Student: The target is the bacterial Stress responsive A/B Barrel Domain: MKHYIIAKFKDRDDTEKLLPEIKALFQKTLNIKGIESVIIHKSNSTRDNRYSIMIEMNLSPEGLENFDASEVHKEWKATYGDRLESKAIFDCD

The starting nanobody, numbered sequentially, is: QVQLQESGGGVVGPGGSLRLACAFSGRTSGLDEAAWFRQTPGEERDFVAAIYLSTGSTSYGDFVEGRFTITRDNAKNTVNLQMNFLKPEDTADYYCAAMEEDDGVLRYKYWGQGTQVTVSS

The predicted pose of the binder on its target:
């Protein structure tokens, strides 16, 4: 299944500045049982009503449960949560 | 293309030790990280240990509990897993894996064929 974290930064410049460290953080999820791959899509738009990044995780149902409980998920929320204007979650096959 | 070949698996009693080796061949200069995973029938692969090939920085799965050590030998293009104080629960197929430094896609791209470790009680 796919798990998407779709995030919009309060500061548009944070997209480029934070992407390397967000990639390094999510690389650690490959060490979580049930996670196969992660793709971080950067928005190519400057329009105001667009999200900044979309994190695509390819994982099993067990992988999603393990991610939700993980230190990576906690660090994502703690480090970046206050920088987000909005966030959406989308799950599909 | 990169090819990975594991060796060093076998049968050992509880509390015993084994040393696994993973040999890389092909275009190895682009590899960023190597890892060991293990798998039992009917389960997903579980993370054992990883090492950044440039810095030597390491990480371990929680179940390792300080019993295993991952090391690299860049001159020999090998990564090794020293396994001490083995338990029956460590019985599995052990796989070496490697990741390239690629844009936008985070995954272990290259996998070996596996080496069986059996800890008999």
């Amino acid at each position: 299944m796919k798990h998407y974290i779709i995030a919009k930064f309060k500061d548009r410049d944070d997209t480029e500045k934070l992407l390397p460290e967000i990639k390094a953080l999510f690389q650690k999820t490959l060490n979580i049982k049930g996670i196969e791959s992660v793709i971080i899509h950067k928005s190519n738009s400057t329009r105001d009503n667009r999200y900044s990044i979309m994190i695509e995780m390819n994982l099993s149902p067990e992988g999603l449960e393990n991610f939700d409980a993980s230190e990576v998920h906690k660090e994502w929320k703690a480090t970046y949560g206050d920088r987000l204007e909005s966030k959406a979650i989308f799950d599909c096959d | 293309q990169v090819q990975l070949q594991e060796s060093g698996g076998g049968v050992v009693g509880p509390g015993g030790s084994l040393r696994l080796a993973c040999a890389f061949s092909g275009r190895t200069s682009g590899l960023d990280e190597a890892a060991w995973f293990r798998q039992t029938p009917g389960e997903e692969r579980d993370f054992v240990a990883a090492i950044y090939l440039s810095t030597g920085s390491t990480s371990y799965g929680d179940f390792v509990e300080g019993r295993f050590t991952i090391t690299r030998d860049n001159a020999k293009n090998t990564v090794n897993l020293q396994m001490n104080f083995l338990k029956p629960e460590d019985t599995a197929d052990y796989y070496c894996a490697a990741m390239e430094e690629d844009d936008g896609v985070l995954r272990y791209k290259y996998w070996g064929q596996g080496t069986q470790v059996t800890v008999s009680s």

Tutor: All structures and effects on binding here are computed estimates, not measurements.

Student: What does the swap E33M do?

Tutor: It is predicted to improve binding, so it stays. In CDR1, Glu33 hydrogen-bonds to the target's Gln27, whereas methionine only grazes it. The contacts don't explain the gain, though shedding a charge beside the interface may help.

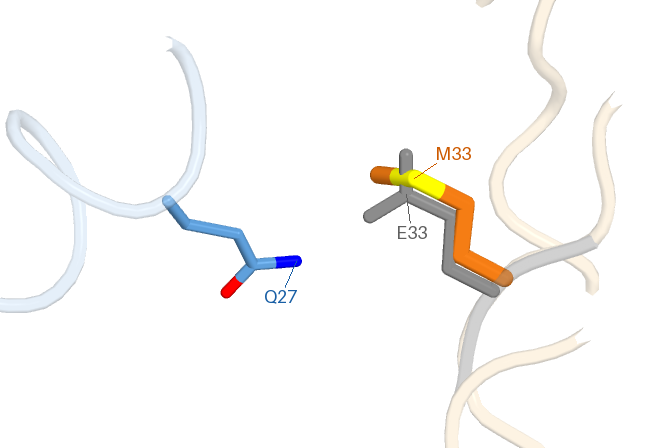
E33M near Gln27, with the old side chain gray, the new one orange and target residues blue. Only one of the repeated predictions is pictured each time, with dashes for its possible hydrogen bonds; the text counts only contacts that most of the models share.

Student: And M99Q/D102N, in CDR3?

Tutor: That scores far below the best design so far. Met99 rests against the target's Gln27 and Leu30, while Asp102 has no lasting partner. The variant cannot be placed reliably, and neither swap can be singled out.

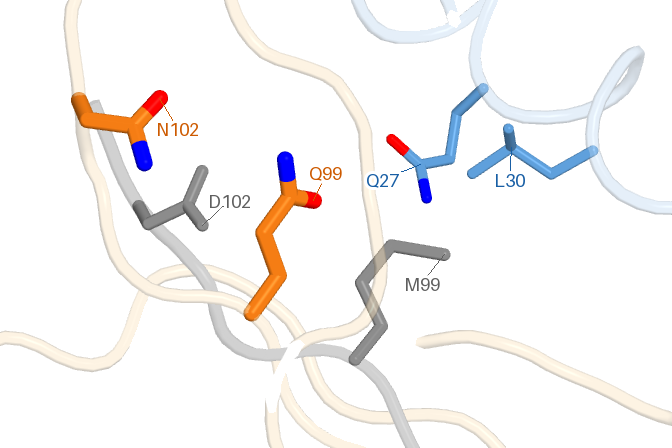
M99Q/D102N, with target Gln27 and Leu30.

Student: What about M99Q alone?

Tutor: Predicted affinity is lower. Glutamine hydrogen-bonds to the target's Gln27 but gives up methionine's packing, and the binder's Leu106 also loses its hold on Gln27. Here the polar bond apparently fails to repay those losses.

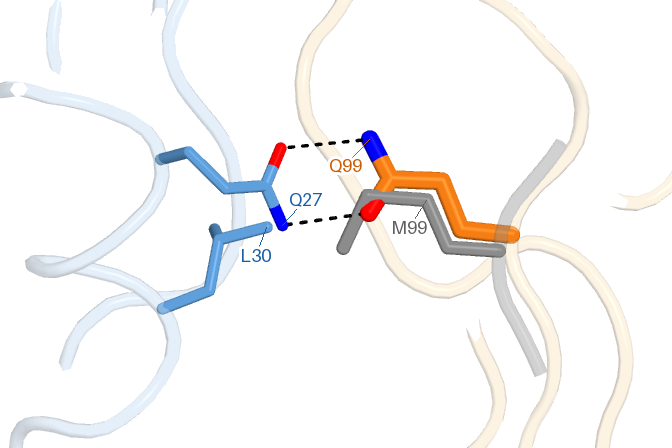
M99Q, with target Gln27 and Leu30.

Student: How does L106M/R107L fare?

Tutor: The calculation strongly disfavors it. Met106 keeps leucine's backbone hydrogen bond to the target's Val38, but trades contact with Phe26 for Lys23 and Ile40. Leu107 lies against the target's Ser37, as arginine does. Losing the aromatic neighbor or arginine's charge could be responsible.

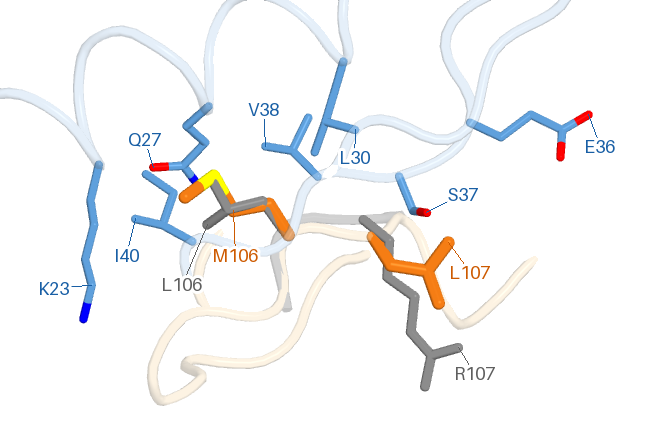
L106M/R107L, with target residues including Lys23, Ser37, Val38 and Ile40.

Student: What happens with G30N/D32E/Y52K/T55S?

Tutor: It is a better predicted binder, and all four swaps carry forward. Binder positions 30 in CDR1 and 55 in CDR2 make no consistent contact either way. Glu32 brushes the target's Gln27 as aspartate does, and Lys52 loses tyrosine's faint touch there. The binder's Tyr108 even drops a hydrogen bond to the target's Asn31, so the contacts leave this gain unexplained.

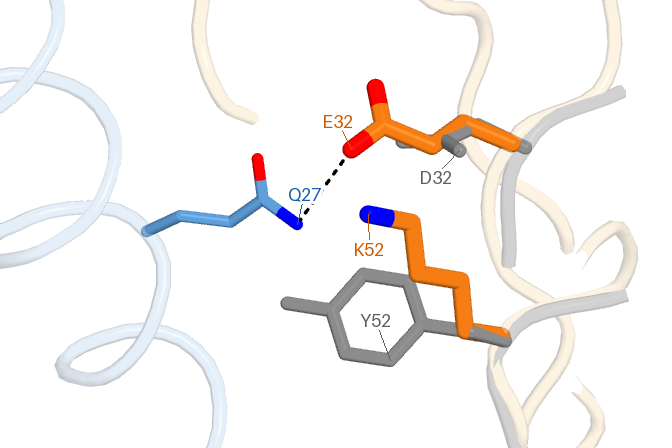
D32E and Y52K, with target Gln27.

Student: And S59I/Y108R?

Tutor: It is predicted to impair binding severely, and no dependable placement emerges. Ser59 in CDR2 only skims the target's Asn31, but Tyr108 in CDR3 covers the target's Leu30. Putting a charge against that hydrophobic side chain is a plausible cause, though both swaps could contribute.

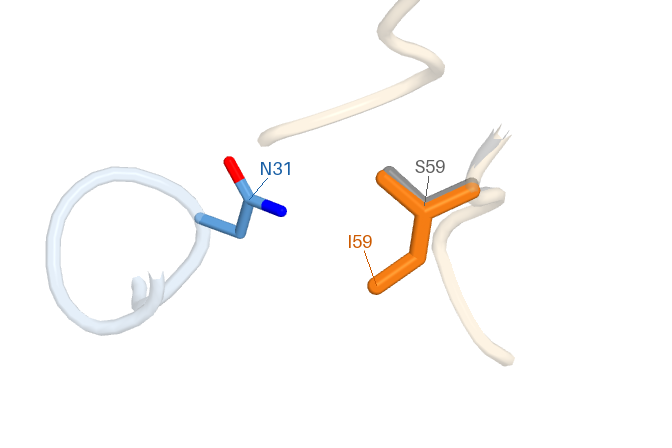
S59I near target Asn31, with the variant overlaid on the earlier design's pose.

Student: What does G104Q/L106Q do?

Tutor: It scores below the best design so far. Gln104 gains a backbone hydrogen bond to the target's Ile40, and the binder's Asp102 gains one to Lys23. Gln106 keeps the backbone link to the target's Val38 and hydrogen-bonds to Gln27, but no longer packs against Phe26 or Val38. That nonpolar contact seems worth more than the added bonds.

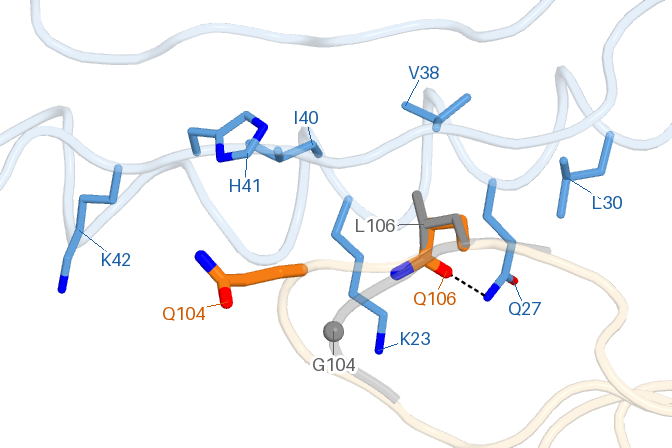
G104Q/L106Q, with target residues including Lys23, Gln27, Val38 and Ile40.

Student: What about S59E?

Tutor: Predicted affinity is essentially unchanged, so serine stays. Glutamate turns a glancing contact with the target's Asn31 into a hydrogen bond, which perhaps only replaces bonds to water.

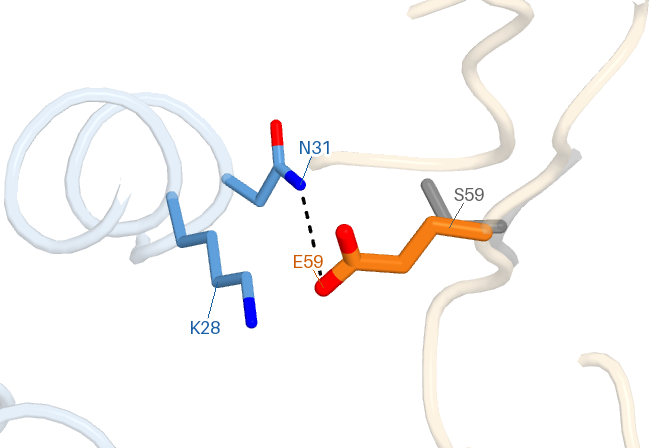
S59E, with target Lys28 and Asn31.

Student: How does the step E32F/S59K/G104D/L106S turn out?

Tutor: It is a much poorer predicted binder. Phe32 settles against the target's Gln27 and the binder's Asp103 gains a backbone hydrogen bond to Lys23, while Lys59 and Asp104 make only marginal contact. Ser106 still holds the target's Val38 but loses Lys23 and Phe26. Shrinking that leucine is a likely contributor.

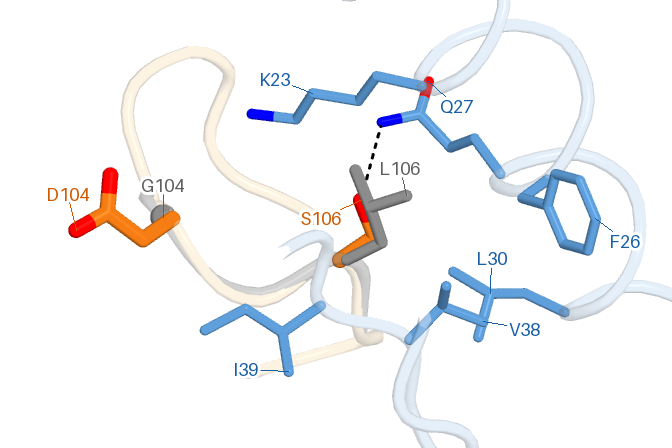
G104D and L106S, with target residues including Lys23, Phe26, Val38 and Ile39.

Student: And N30G/M33R/K52W/M99L?

Tutor: Predicted affinity is far lower. Arg33 hydrogen-bonds to the target's Gln27, while Gly30 and Trp52 find no stable partner. Leu99 hardly reaches the target's Leu30, and the binder's Leu106 slips off Lys23 and Phe26. Looser CDR3 packing may explain it, but no swap is isolated.

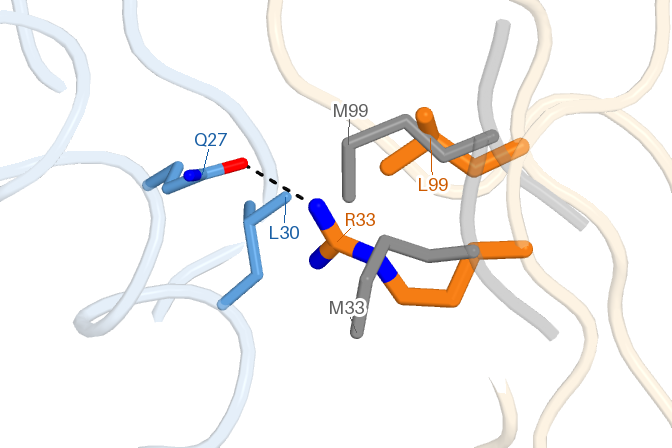
M33R and M99L, with target Gln27 and Leu30.

Student: What about G104T/L106T/R107L/Y108G?

Tutor: It is heavily disfavored by the calculation, which finds no trustworthy binding arrangement. The swaps replace the side chains that meet the target's Lys23, Phe26, Val38, Ser37 and Leu30, probably stripping away too much of CDR3's grip.

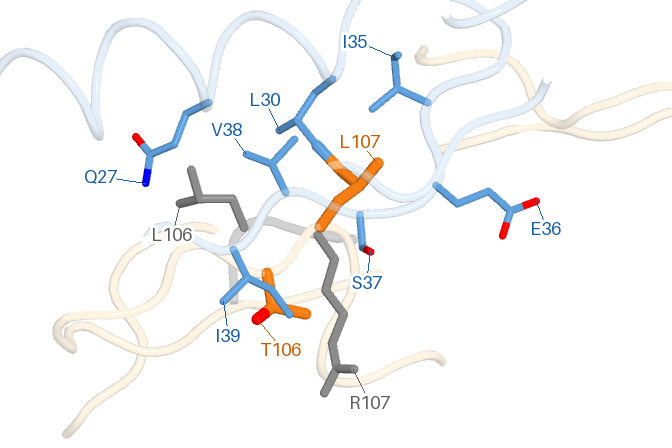
L106T and R107L, with target residues including Leu30, Ser37 and Val38.

Student: What does L106G do alone?

Tutor: It scores far below the best design so far, with no reliable pose. Leucine fits against the target's Lys23, Phe26 and Val38. Glycine could still offer the backbone hydrogen bond, but it has no side chain and makes the loop floppier. This points to Leu106 as an anchor.

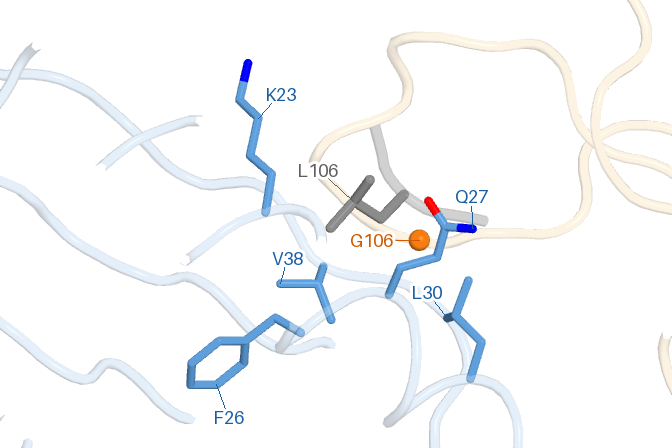
L106G near target Lys23, Phe26 and Val38, with the variant overlaid on the earlier design's pose.

Student: And K52W/S57R/D102S/G104L?

Tutor: It is predicted to impair binding greatly, despite added contacts. Where Gly104 just brushes the target's Ile39, leucine nestles against Leu19, Ile40 and Lys42, with a backbone hydrogen bond to Ile40. Trp52 hydrogen-bonds to the target's Gln27 and Ser102 makes a backbone bond to Lys23, while Arg57 has no steady partner. The binder's Glu32 also gains a salt bridge to Lys23, and Met33 packs against Gln27. None of this explains the drop.

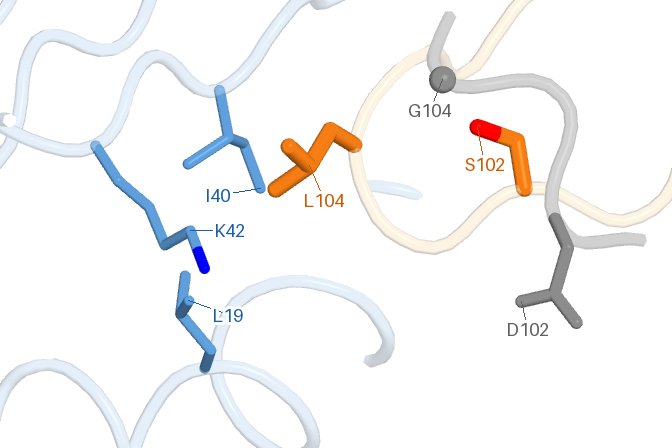
D102S and G104L, with target Leu19, Ile40 and Lys42.

Student: How does M99Q/G104L fare?

Tutor: It is favored by the calculation, and both swaps are kept. Gln99 again trades packing for a hydrogen bond to the target's Gln27. Leu104 meets the target's Leu19, Ile40 and Lys42 and bonds to Ile40's backbone, while the binder's Asp102 gains a backbone bond to Lys23. Since M99Q alone is disfavored in an earlier design, Leu104 probably supplies the gain. That suggests the previous step suffers from its other swaps.

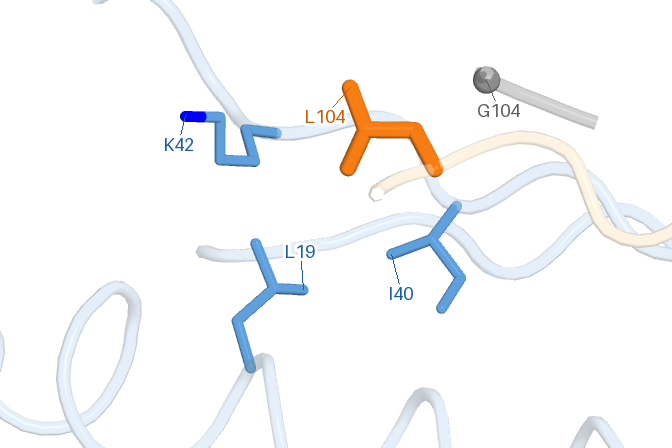
G104L, with target Leu19, Ile40 and Lys42.

Student: What about Y108L?

Tutor: It is a far poorer predicted binder. Tyrosine lies against the target's Leu30, whereas leucine keeps no regular contact. Being hydrophobic is apparently not enough here, and the ring's reach and flat shape may matter.

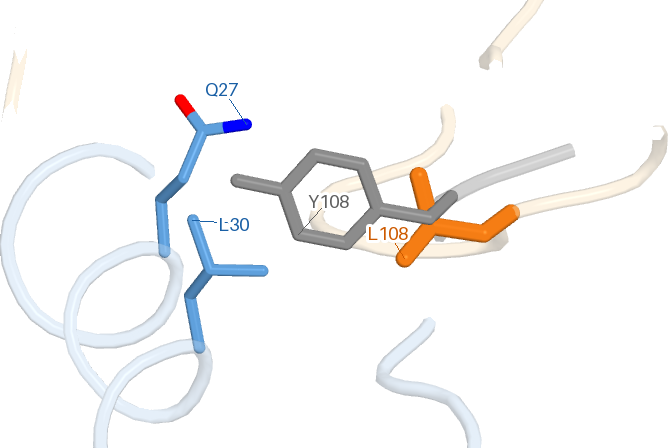
Y108L, with target Gln27 and Leu30.

Student: And L104P?

Tutor: Predicted affinity is lower, so leucine stays. Proline only grazes the target's Ile39, losing leucine's packing and the backbone bond to Ile40. The binder's Asp102 lets go of the target's Lys23, although Tyr108 regains its hydrogen bond to Asn31. Proline's rigid ring and missing backbone NH probably suit pairing with this strand poorly.

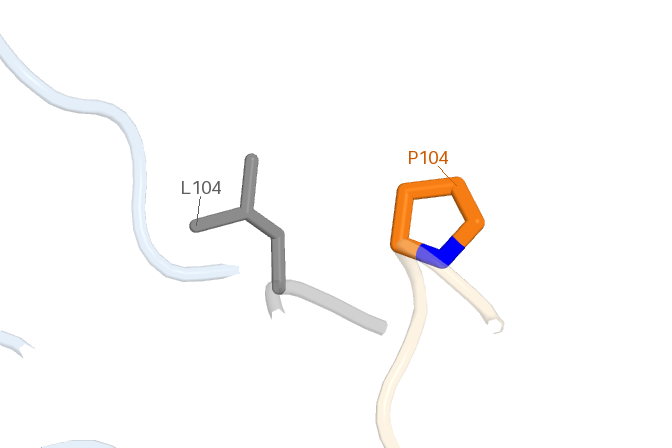
L104P, with the old binder overlaid on the new pose and no target residue near enough to draw.

Student: Which design comes out best overall?

Tutor: The one carrying G30N/D32E/E33M/Y52K/T55S/M99Q/G104L, a far better predicted binder than the start, with a confidently modelled interface: QVQLQESGGGVVGPGGSLRLACAFSGRTSNLEMAAWFRQTPGEERDFVAAIKLSSGSTSYGDFVEGRFTITRDNAKNTVNLQMNFLKPEDTADYYCAAQEEDDLVLRYKYWGQGTQVTVSS

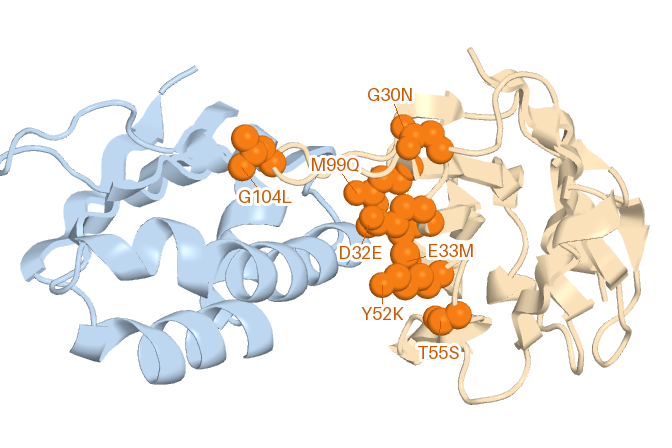
The final complex, with the target pale blue, the binder pale orange and side chains changed from the start as orange spheres.

Student: What does this target want from a binder?

Tutor: The predictions favor a CDR3 that pairs with the target's strand through backbone hydrogen bonds at Val38 and Ile40, and covers the neighboring hydrophobic surface. They favor leucine at binder position 106 against Lys23, Phe26 and Val38, leucine at 104 against Leu19, Ile40 and Lys42, and tyrosine at 108 over Leu30. Val105 and Arg107 rest on the target's Ile39 and Ser37, though neither is tested alone.

Around this core, the binder's Glu32 and framework Glu43 form salt bridges with the target's Lys23 and Lys33, and Gln99 hydrogen-bonds to Gln27, without clear evidence that it beats methionine. Framework Glu44, Asp46 and Phe47 add untested contacts around the target's Lys33 and Asn31.

The predictions argue against small or polar residues at binder position 106, losing the ring at 108, and proline at 104. They give little reason to trade nonpolar packing for an extra hydrogen bond.